# Design review: a nanobody against a Pectobacterium DUF3168 protein

The target is a DUF3168 domain-containing protein from Pectobacterium.

Target sequence: MTETDIYPLISDLSGGNVYPYIIPLNAEGEPAISPPWVVFSFVSQPSADVLCGPAETTSSVQFDVYAKTIAQAREICAEVIAALSPLAPGNQMLTQGHDTESSLYRCTAELQFID

Starting nanobody, numbered sequentially along the chain: QVQLQESGGGLVQAGGSLRLSCAASGNTSSILFMGWYRQAPGKERELVASIYDLGLPIYADSVKGRFTISRDNAKNTVYLQMNSLKPEDTAVYYCAAITYSVVYSSGSYYVPYQYWGQGTQVTVSS

In silico complex, binder last:
């Protein structure tokens, strides 16, 4: 599973502000787009030891929704989870926060997908 | 470490076209997206267009419909096709590449790094 399996399902959410890993940046390294937006990333470990034998394929994908209000961040986060239902995600984890540097609220969903 | 080399700048009359190229070398597998920024004399450097390795082009409002960014992943090269050029498009055009590092803590955290080319002059005469 790769970014190309995820993006088409969520690309219309948050007014189309859906990007992998890092949002577009201006020359100062600050956001070049306005909230709300969704950032998604595959959570991987670059050097995991693998035991001999059959291995299950598990992908963990983190979705970070940033918005000017927590209510909007939660709403979009719920829309992201719903849009991904065709992939039958499991082991859902949700967290919320506020980023003081940007003054934006964040809702984070970490979903696991088993092949 | 990423190195960027721009080409294709020059002098063109208003209404004309230019195609900029930016070739990346070094650790190119870590590049998340590449883009074009421009700086006119006495002005701040501003985003013109960017494109992720998946596609996903982004344009500044001032260039939408006139400029097209594209990417050749096999050559690690991005292109900026500039049509219907105006004198206000006159600037030094810089290629940039954004890479990232991952910080593993309570979740994945991505730290961006920007790399810049030397710039190529675009001059649009009236």
């Amino acid at each position: 599973m790769t970014e190309t399996d995820i993006y088409p399902l969520i690309s219309d959410l948050s007014g189309g502000n859906v990007y992998p890993y890092i949002i577009p940046l201006n020359a100062e390294g600050e956001p070049a787009i306005s909230p709300p937006w969704v950032v998604f990333s595959f959570v991987s470990q670059p050097s995991a030891d693998v035991l001999c034998g059959p291995a299950e394929t598990t992908s963990s994908v983190q979705f970070d929704v940033y918005a000017k209000t927590i209510a909007q961040a939660r709403e979009i986060c719920a829309e992201v989870i719903a849009a991904l239902s065709p992939l039958a995600p499991g082991n859902q984890m949700l967290t919320q926060g506020h980023d003081t540097e940007s003054s934006l609220y964040r809702c984070t969903a970490e979903l696991q997908f088993i092949d | 470490q990423v190195q960027l080399q721009e080409s294709g700048g020059g002098l063109v009359q208003a209404g004309g076209s230019l195609r900029l190229s930016c070739a990346a070398s070094g650790n190119t597998s870590s590049i998340l997206f590449m883009g074009w920024y421009r700086q006119a004399p006495g002005k701040e450097r501003e985003l013109v267009a960017s494109i992720y390795d998946l596609g996903l082009p982004i344009y500044a409002d001032s260039v939408k419909g006139r400029f097209t960014i594209s990417r050749d992943n096999a050559k690690n090269t991005v292109y900026l096709q500039m049509n219907s050029l105006k004198p206000e498009d006159t600037a030094v055009y810089y290629c940039a590449a954004i890479t990232y590092s991952v910080v593993y803590s309570s979740g994945s955290y991505y730290v961006p790094y920007q790399y810049w080319g030397q710039g190529t002059q675009v001059t649009v005469s009236s």

All structures and mutation effects described here are computed predictions, not measurements.

## CDR2 and the target's Tyr19 to Pro24 stretch

The first candidate is Tyr52Arg. In the starting design, the initial reference, this CDR2 tyrosine lies against target Tyr19, Pro20 and Pro24 and hydrogen-bonds to the Ile22 backbone. Introduced into the binder, the mutation severely compromises predicted affinity. No reliable pose emerges, possibly because a flexible, charged side chain is a poor substitute for a ring on this largely nonpolar patch.

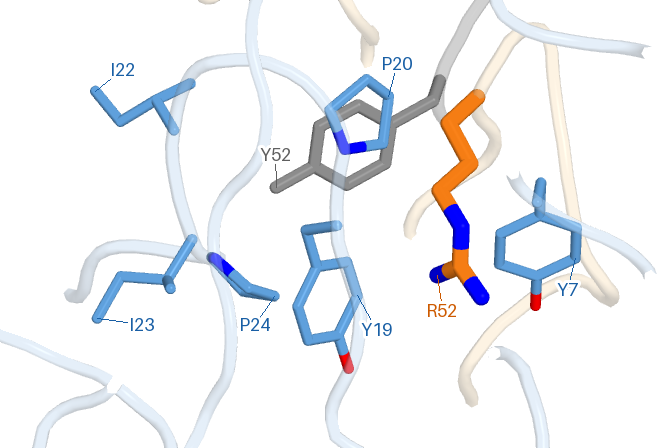
Tyr52Arg near target Tyr19, Pro20, Ile22 and Pro24, with the old side chain gray, the new one orange and target residues blue. Dashes in these pictures mark polar contacts in a single prediction; the discussion ignores those that don't recur across predictions.

Tyr52Phe/Leu54Val removes that tyrosine's hydroxyl and shortens a CDR2 leucine touching target Glu3 and Pro20. The predicted call is far worse. The binder cannot be placed with confidence, and the two mutations' effects cannot be separated here.

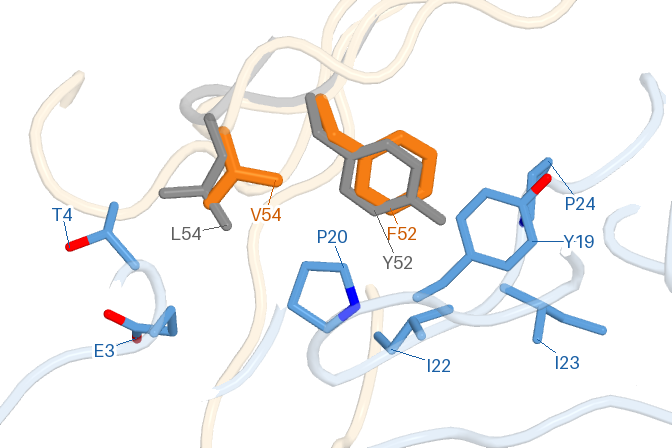
Tyr52Phe/Leu54Val laid onto the reference pose, near target Glu3, Tyr19, Pro20 and Ile22.

## The loops around target Tyr21 and Ile22

Phe33Leu replaces a CDR1 ring that rests on target Ile23 and Pro24. Predicted affinity for the target improves, and this candidate becomes the reference. Leu33 only grazes target Ile22, but the pose shifts: binder Leu56 reaches target Tyr19, and binder Tyr100 and Val103 meet target Tyr21, while binder Tyr52 and Tyr110 give up some packing. The smaller side chain may let the other loops settle more favorably.

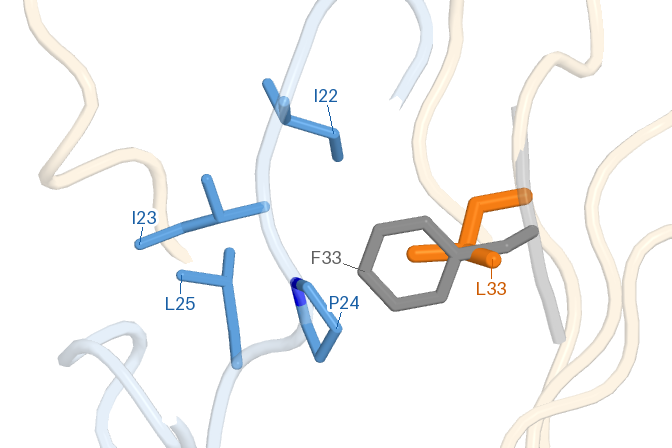
Phe33Leu beside target Ile22, Ile23, Pro24 and Leu25.

Leu32Val/Ile98Phe alters a CDR1 contact with target Tyr21 and Ile22 and a CDR3 contact with Ile22. Carrying both, the nanobody is predicted to bind about as well as the reference, which is retained. Val32 keeps the same partners and Phe98 adds target Leu25. As the pose shifts, binder Tyr110 gains target Tyr21 and binder Val103 loses it, so gains and losses may cancel.

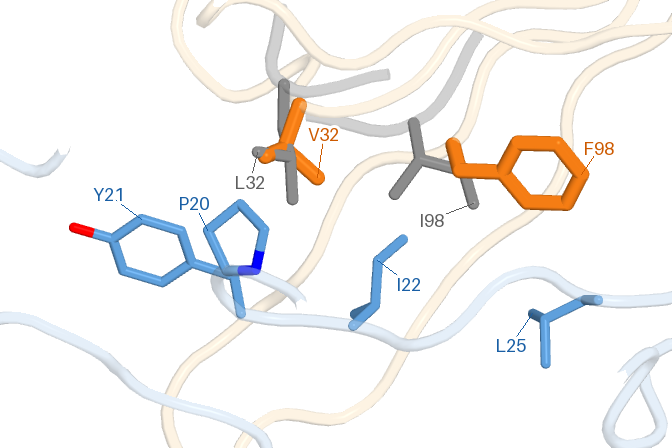
Leu32Val/Ile98Phe with target Tyr21, Ile22 and Leu25.

Tyr52Asp replaces the ring that now contacts target Tyr19, Pro20 and Ile22 and still bonds to the Ile22 backbone. The variant's predicted engagement with the target fades sharply. Asp52 merely brushes target Pro20, and is probably too short and polar to supply the packing or reach the backbone.

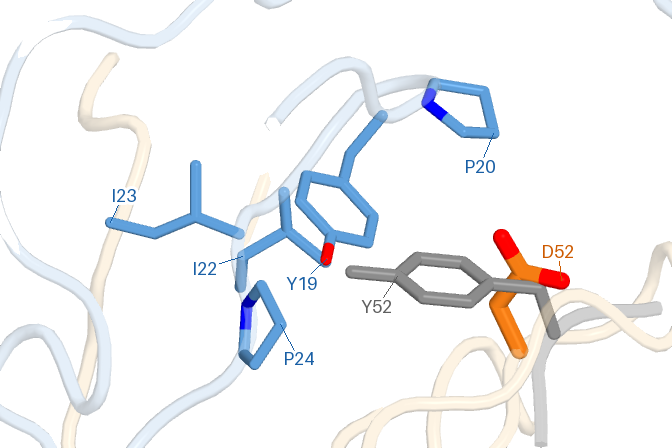
Tyr52Asp with target Tyr19, Pro20 and Ile22.

Leu32Tyr/Leu33Ala enlarges the CDR1 residue on target Tyr21 and Ile22 and trims its neighbor, which lightly touches Ile22. Together they give a predicted affinity that is badly compromised. There is no dependable pose to interpret, although crowding at position 32 and lost support at 33 are both plausible.

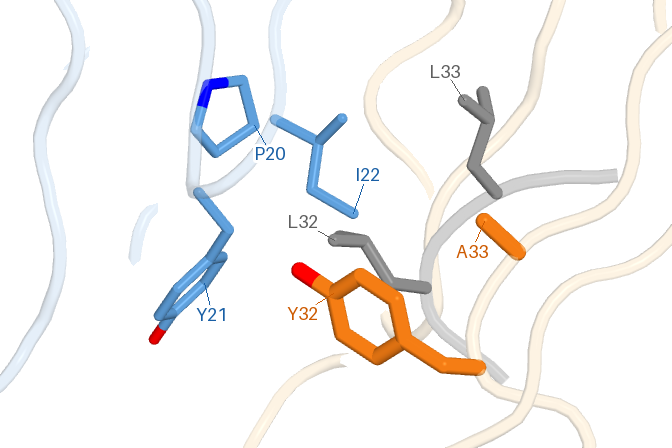
Leu32Tyr/Leu33Ala near target Pro20, Tyr21 and Ile22.

Tyr52Lys/Tyr109Ile changes the CDR2 tyrosine bonded to target Ile22, along with a CDR3 tyrosine that contacts target Ile23, Pro31, Trp37 and Tyr66 and hydrogen-bonds to Ser102. The computed call is far worse, with no trustworthy pose. The earlier charged replacements make Lys52 the likelier cause, but this pair does not isolate it.

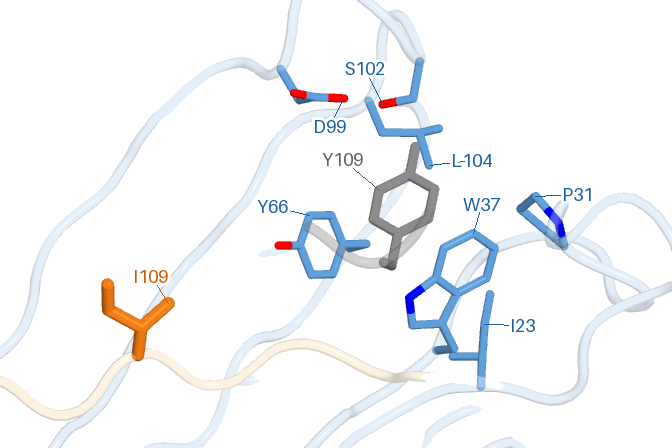
Tyr109Ile laid onto the reference pose, among target Ile23, Pro31, Trp37, Tyr66 and Ser102.

Leu33Ile/Tyr52Phe reshapes the light CDR1 contact with target Ile22 and removes the hydroxyl from the tyrosine bonded to that residue's backbone. Predicted affinity worsens greatly. In a shifted pose, Ile33 skims target Pro20 and Ile22, and Phe52 sits on target Pro20 and Tyr21 without the hydrogen bond. Binder Tyr37 also loses its bond to the target Leu25 backbone, suggesting that two conservative changes can unsettle even the framework contacts.

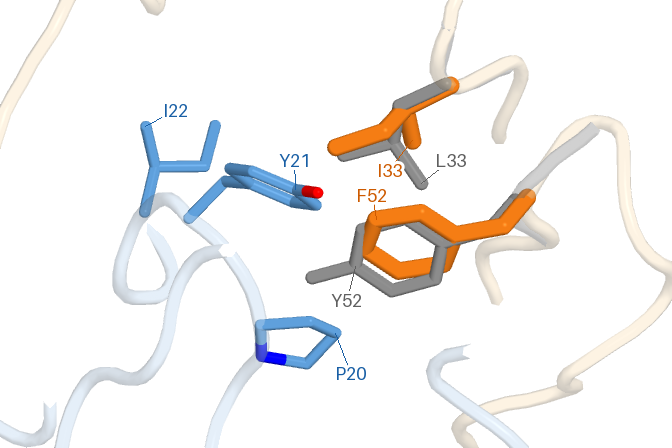
Leu33Ile/Tyr52Phe near target Pro20, Tyr21 and Ile22, with the reference binder laid onto the new pose.

Tyr100Phe takes the hydroxyl from a CDR3 ring lying against target Tyr21. Carrying it, the nanobody is expected to be a weaker binder than the reference. Phe100 still meets that residue, so the contacts do not explain the loss.

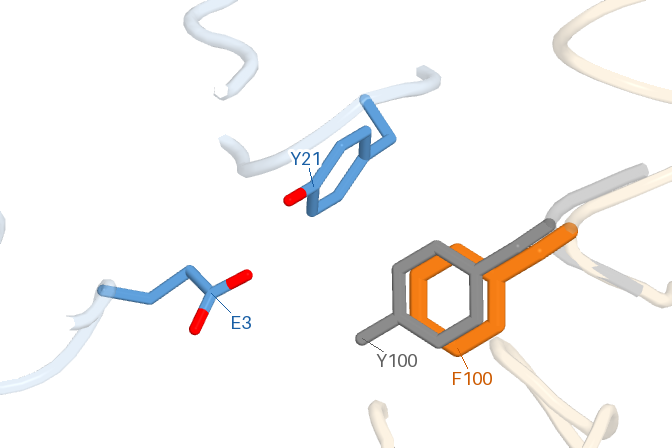
Tyr100Phe with target Glu3 and Tyr21.

Tyr52Phe next appears alone, at the position that touches target Tyr19, Pro20 and Ile22 and bonds to the Ile22 backbone. Modelled engagement fades, though less steeply than with aspartate. Phe52 keeps the packing partners and loses the hydrogen bond, which suggests that the hydroxyl contributes in its own right, in addition to the ring.

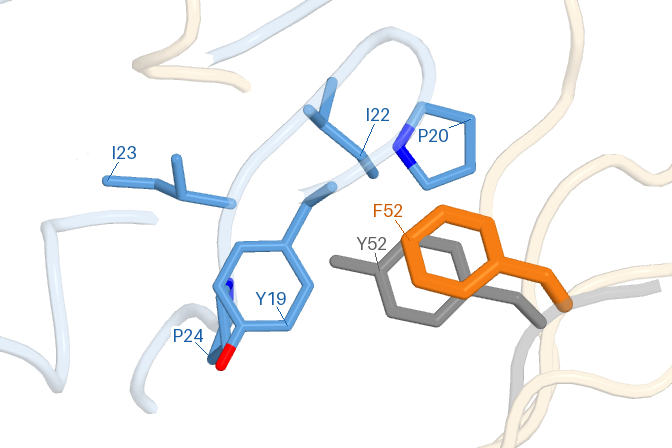
Tyr52Phe against target Tyr19, Pro20 and Ile22.

## CDR3 and the flank of CDR2

Tyr109Lys/Tyr113Asp puts charges in place of two CDR3 rings. The first contacts target Ile23, Pro31, Trp37, Tyr66 and Ser102, and the second target Leu25. Introduced together, they improve predicted affinity, and this candidate becomes the reference. Neither new residue holds a steady target contact. Instead the pose shifts, bringing binder Ile98, Tyr100 and Tyr110 onto target Leu25, Ile22 and Tyr21, respectively, while binder Val103 leaves target Tyr21 and Ile22. The benefit may come from this reseating of CDR3.

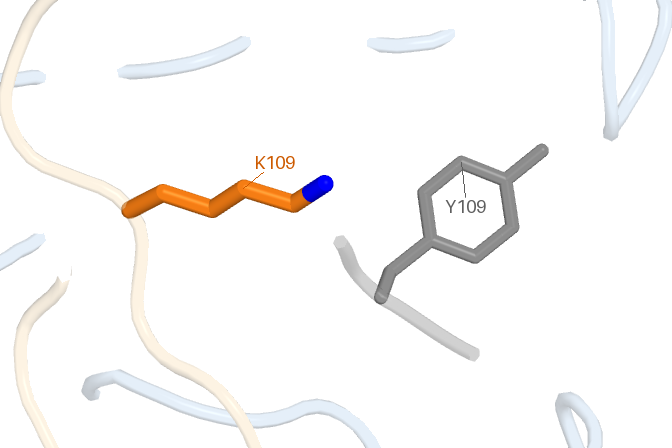
Tyr109Lys, with the reference binder laid onto the new pose and no target residue near enough to draw.

Tyr52Phe/Leu56Trp changes the tyrosine bonded to target Ile22 and enlarges a CDR2 leucine resting on target Tyr7 and Tyr19. The predicted call is far worse, and the binder's placement is uncertain. Phenylalanine alone costs less in the previous reference, so tryptophan's bulk may compound the missing hydrogen bond.

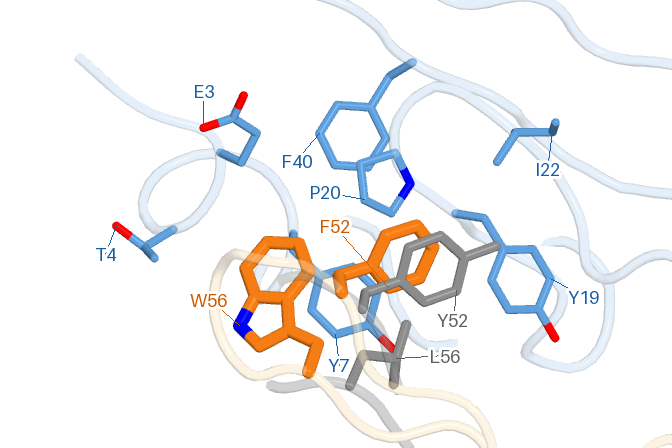
Tyr52Phe/Leu56Trp near target Tyr7, Tyr19, Pro20 and Ile22.

Ile98Tyr/Tyr100Asp alters two CDR3 residues, the first on target Leu25 and the second on Tyr21 and Ile22. Computed affinity for the target worsens greatly. Tyr98 keeps its partner, but Asp100 makes no lasting contact, and the shifted pose takes binder Tyr52 and Leu56 off target Tyr19. Replacing a ring with a carboxylate beside nonpolar surface is a likely cause, though Tyr98 may contribute.

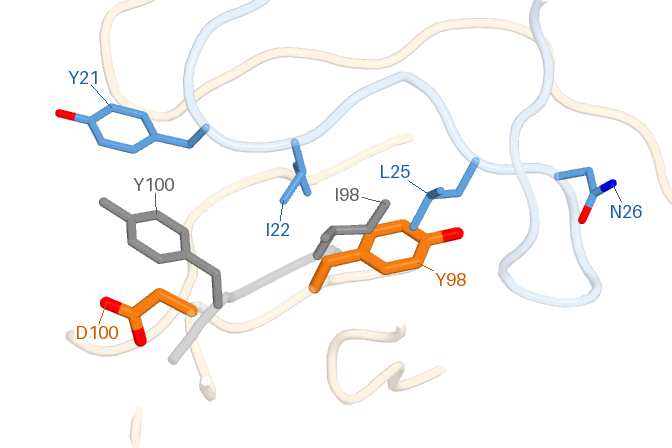
Ile98Tyr/Tyr100Asp with target Tyr21, Ile22 and Leu25.

Ser108Val/Tyr110Val replaces a CDR3 serine that just reaches target Val43 and Gln62, and a tyrosine on target Tyr21 and Ser41. With both valines, the binder is predicted to be about as strong as the reference, and neither is kept. Val108 sits more fully against target Val43 and Gln62 and makes a backbone hydrogen bond to the latter, while Val110 contacts target Tyr21 and Ile22. A closer fit at 108 may offset the smaller side chain at 110.

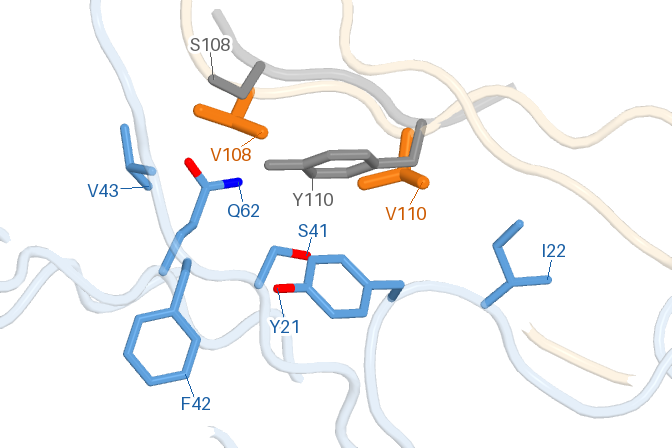
Ser108Val/Tyr110Val with target Tyr21, Ile22, Ser41, Val43 and Gln62.

Asp113Tyr restores the original CDR3 residue where aspartate has no stable target contact. This variant's engagement is predicted to fade. Tyr113 only brushes target Leu25 and Asn26, and the pose shifts, undoing the contacts that binder Ile98, Tyr100 and Tyr110 gain with Tyr109Lys/Tyr113Asp. The reversal isolates a benefit of Asp113 when Lys109 is present, probably through the way the loop sits.

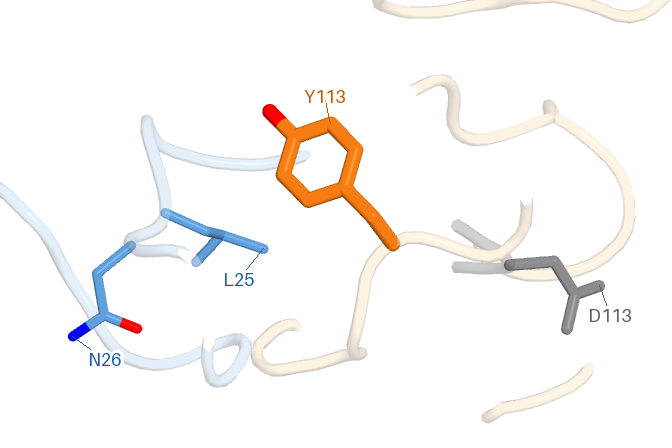
Asp113Tyr near target Leu25 and Asn26, with the reference binder laid onto the new pose.

Leu54Met/Tyr110Phe changes the CDR2 leucine on target Pro20 and the CDR3 tyrosine on target Tyr21 and Ser41. In the binder, the pair gives an improved predicted affinity and is carried forward. Met54 keeps target Pro20 and extends to helical Glu3, Thr4 and Tyr7, while Phe110 keeps its partners and adds target Ile22. Methionine's reach and the less polar ring could each help, and neither is tested alone.

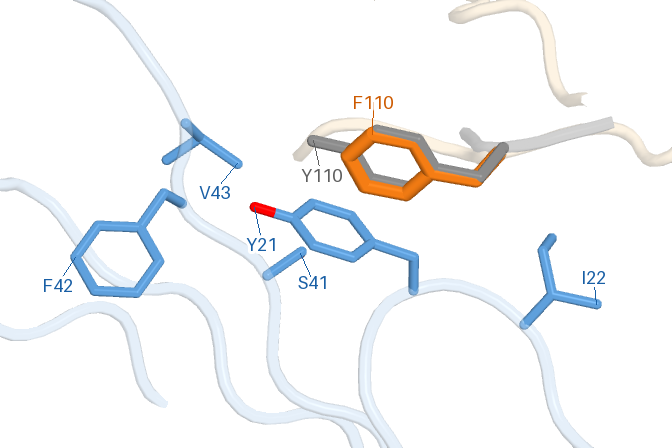
Tyr110Phe with target Tyr21, Ile22 and Ser41.

## The interface as a whole

The best design carries Phe33Leu/Leu54Met/Tyr109Lys/Tyr110Phe/Tyr113Asp. It is predicted to bind far better than the starting nanobody, and its interface is modelled with confidence.

Final sequence: QVQLQESGGGLVQAGGSLRLSCAASGNTSSILLMGWYRQAPGKERELVASIYDMGLPIYADSVKGRFTISRDNAKNTVYLQMNSLKPEDTAVYYCAAITYSVVYSSGSKFVPDQYWGQGTQVTVSS

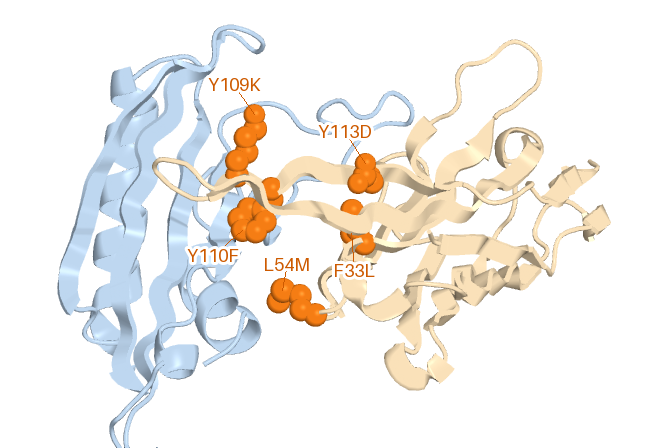
The final complex, with the target pale blue, the binder pale orange and side chains that differ from the start as orange spheres.

The predictions favor a binder that covers target Tyr19 through Ala27 with nonpolar side chains and hydrogen-bonds to the exposed backbone. Binder Tyr52, Tyr37 and Gln114 supply those bonds, to target Ile22, Leu25 and Asn26, respectively. Of these three only Tyr52 is tested, and every candidate that replaces it fares worse.

Around target Tyr21 and Ile22, the favored binder has a medium aliphatic residue at 32, tyrosine at 100 and a hydrophobic residue at 110. Phe110 is favored in combination with Met54, which joins Leu56 against the target helix. Other positions seem to act through the pose: leucine is preferred to phenylalanine at 33, and aspartate to tyrosine at 113 alongside Lys109, despite little direct contact.

The predictions argue against charge at binder position 52 and against removing the hydroxyl at 52 or 100. On the weaker evidence of paired mutations, they also disfavor aspartate at 100 and large aromatic side chains at 32 or 56.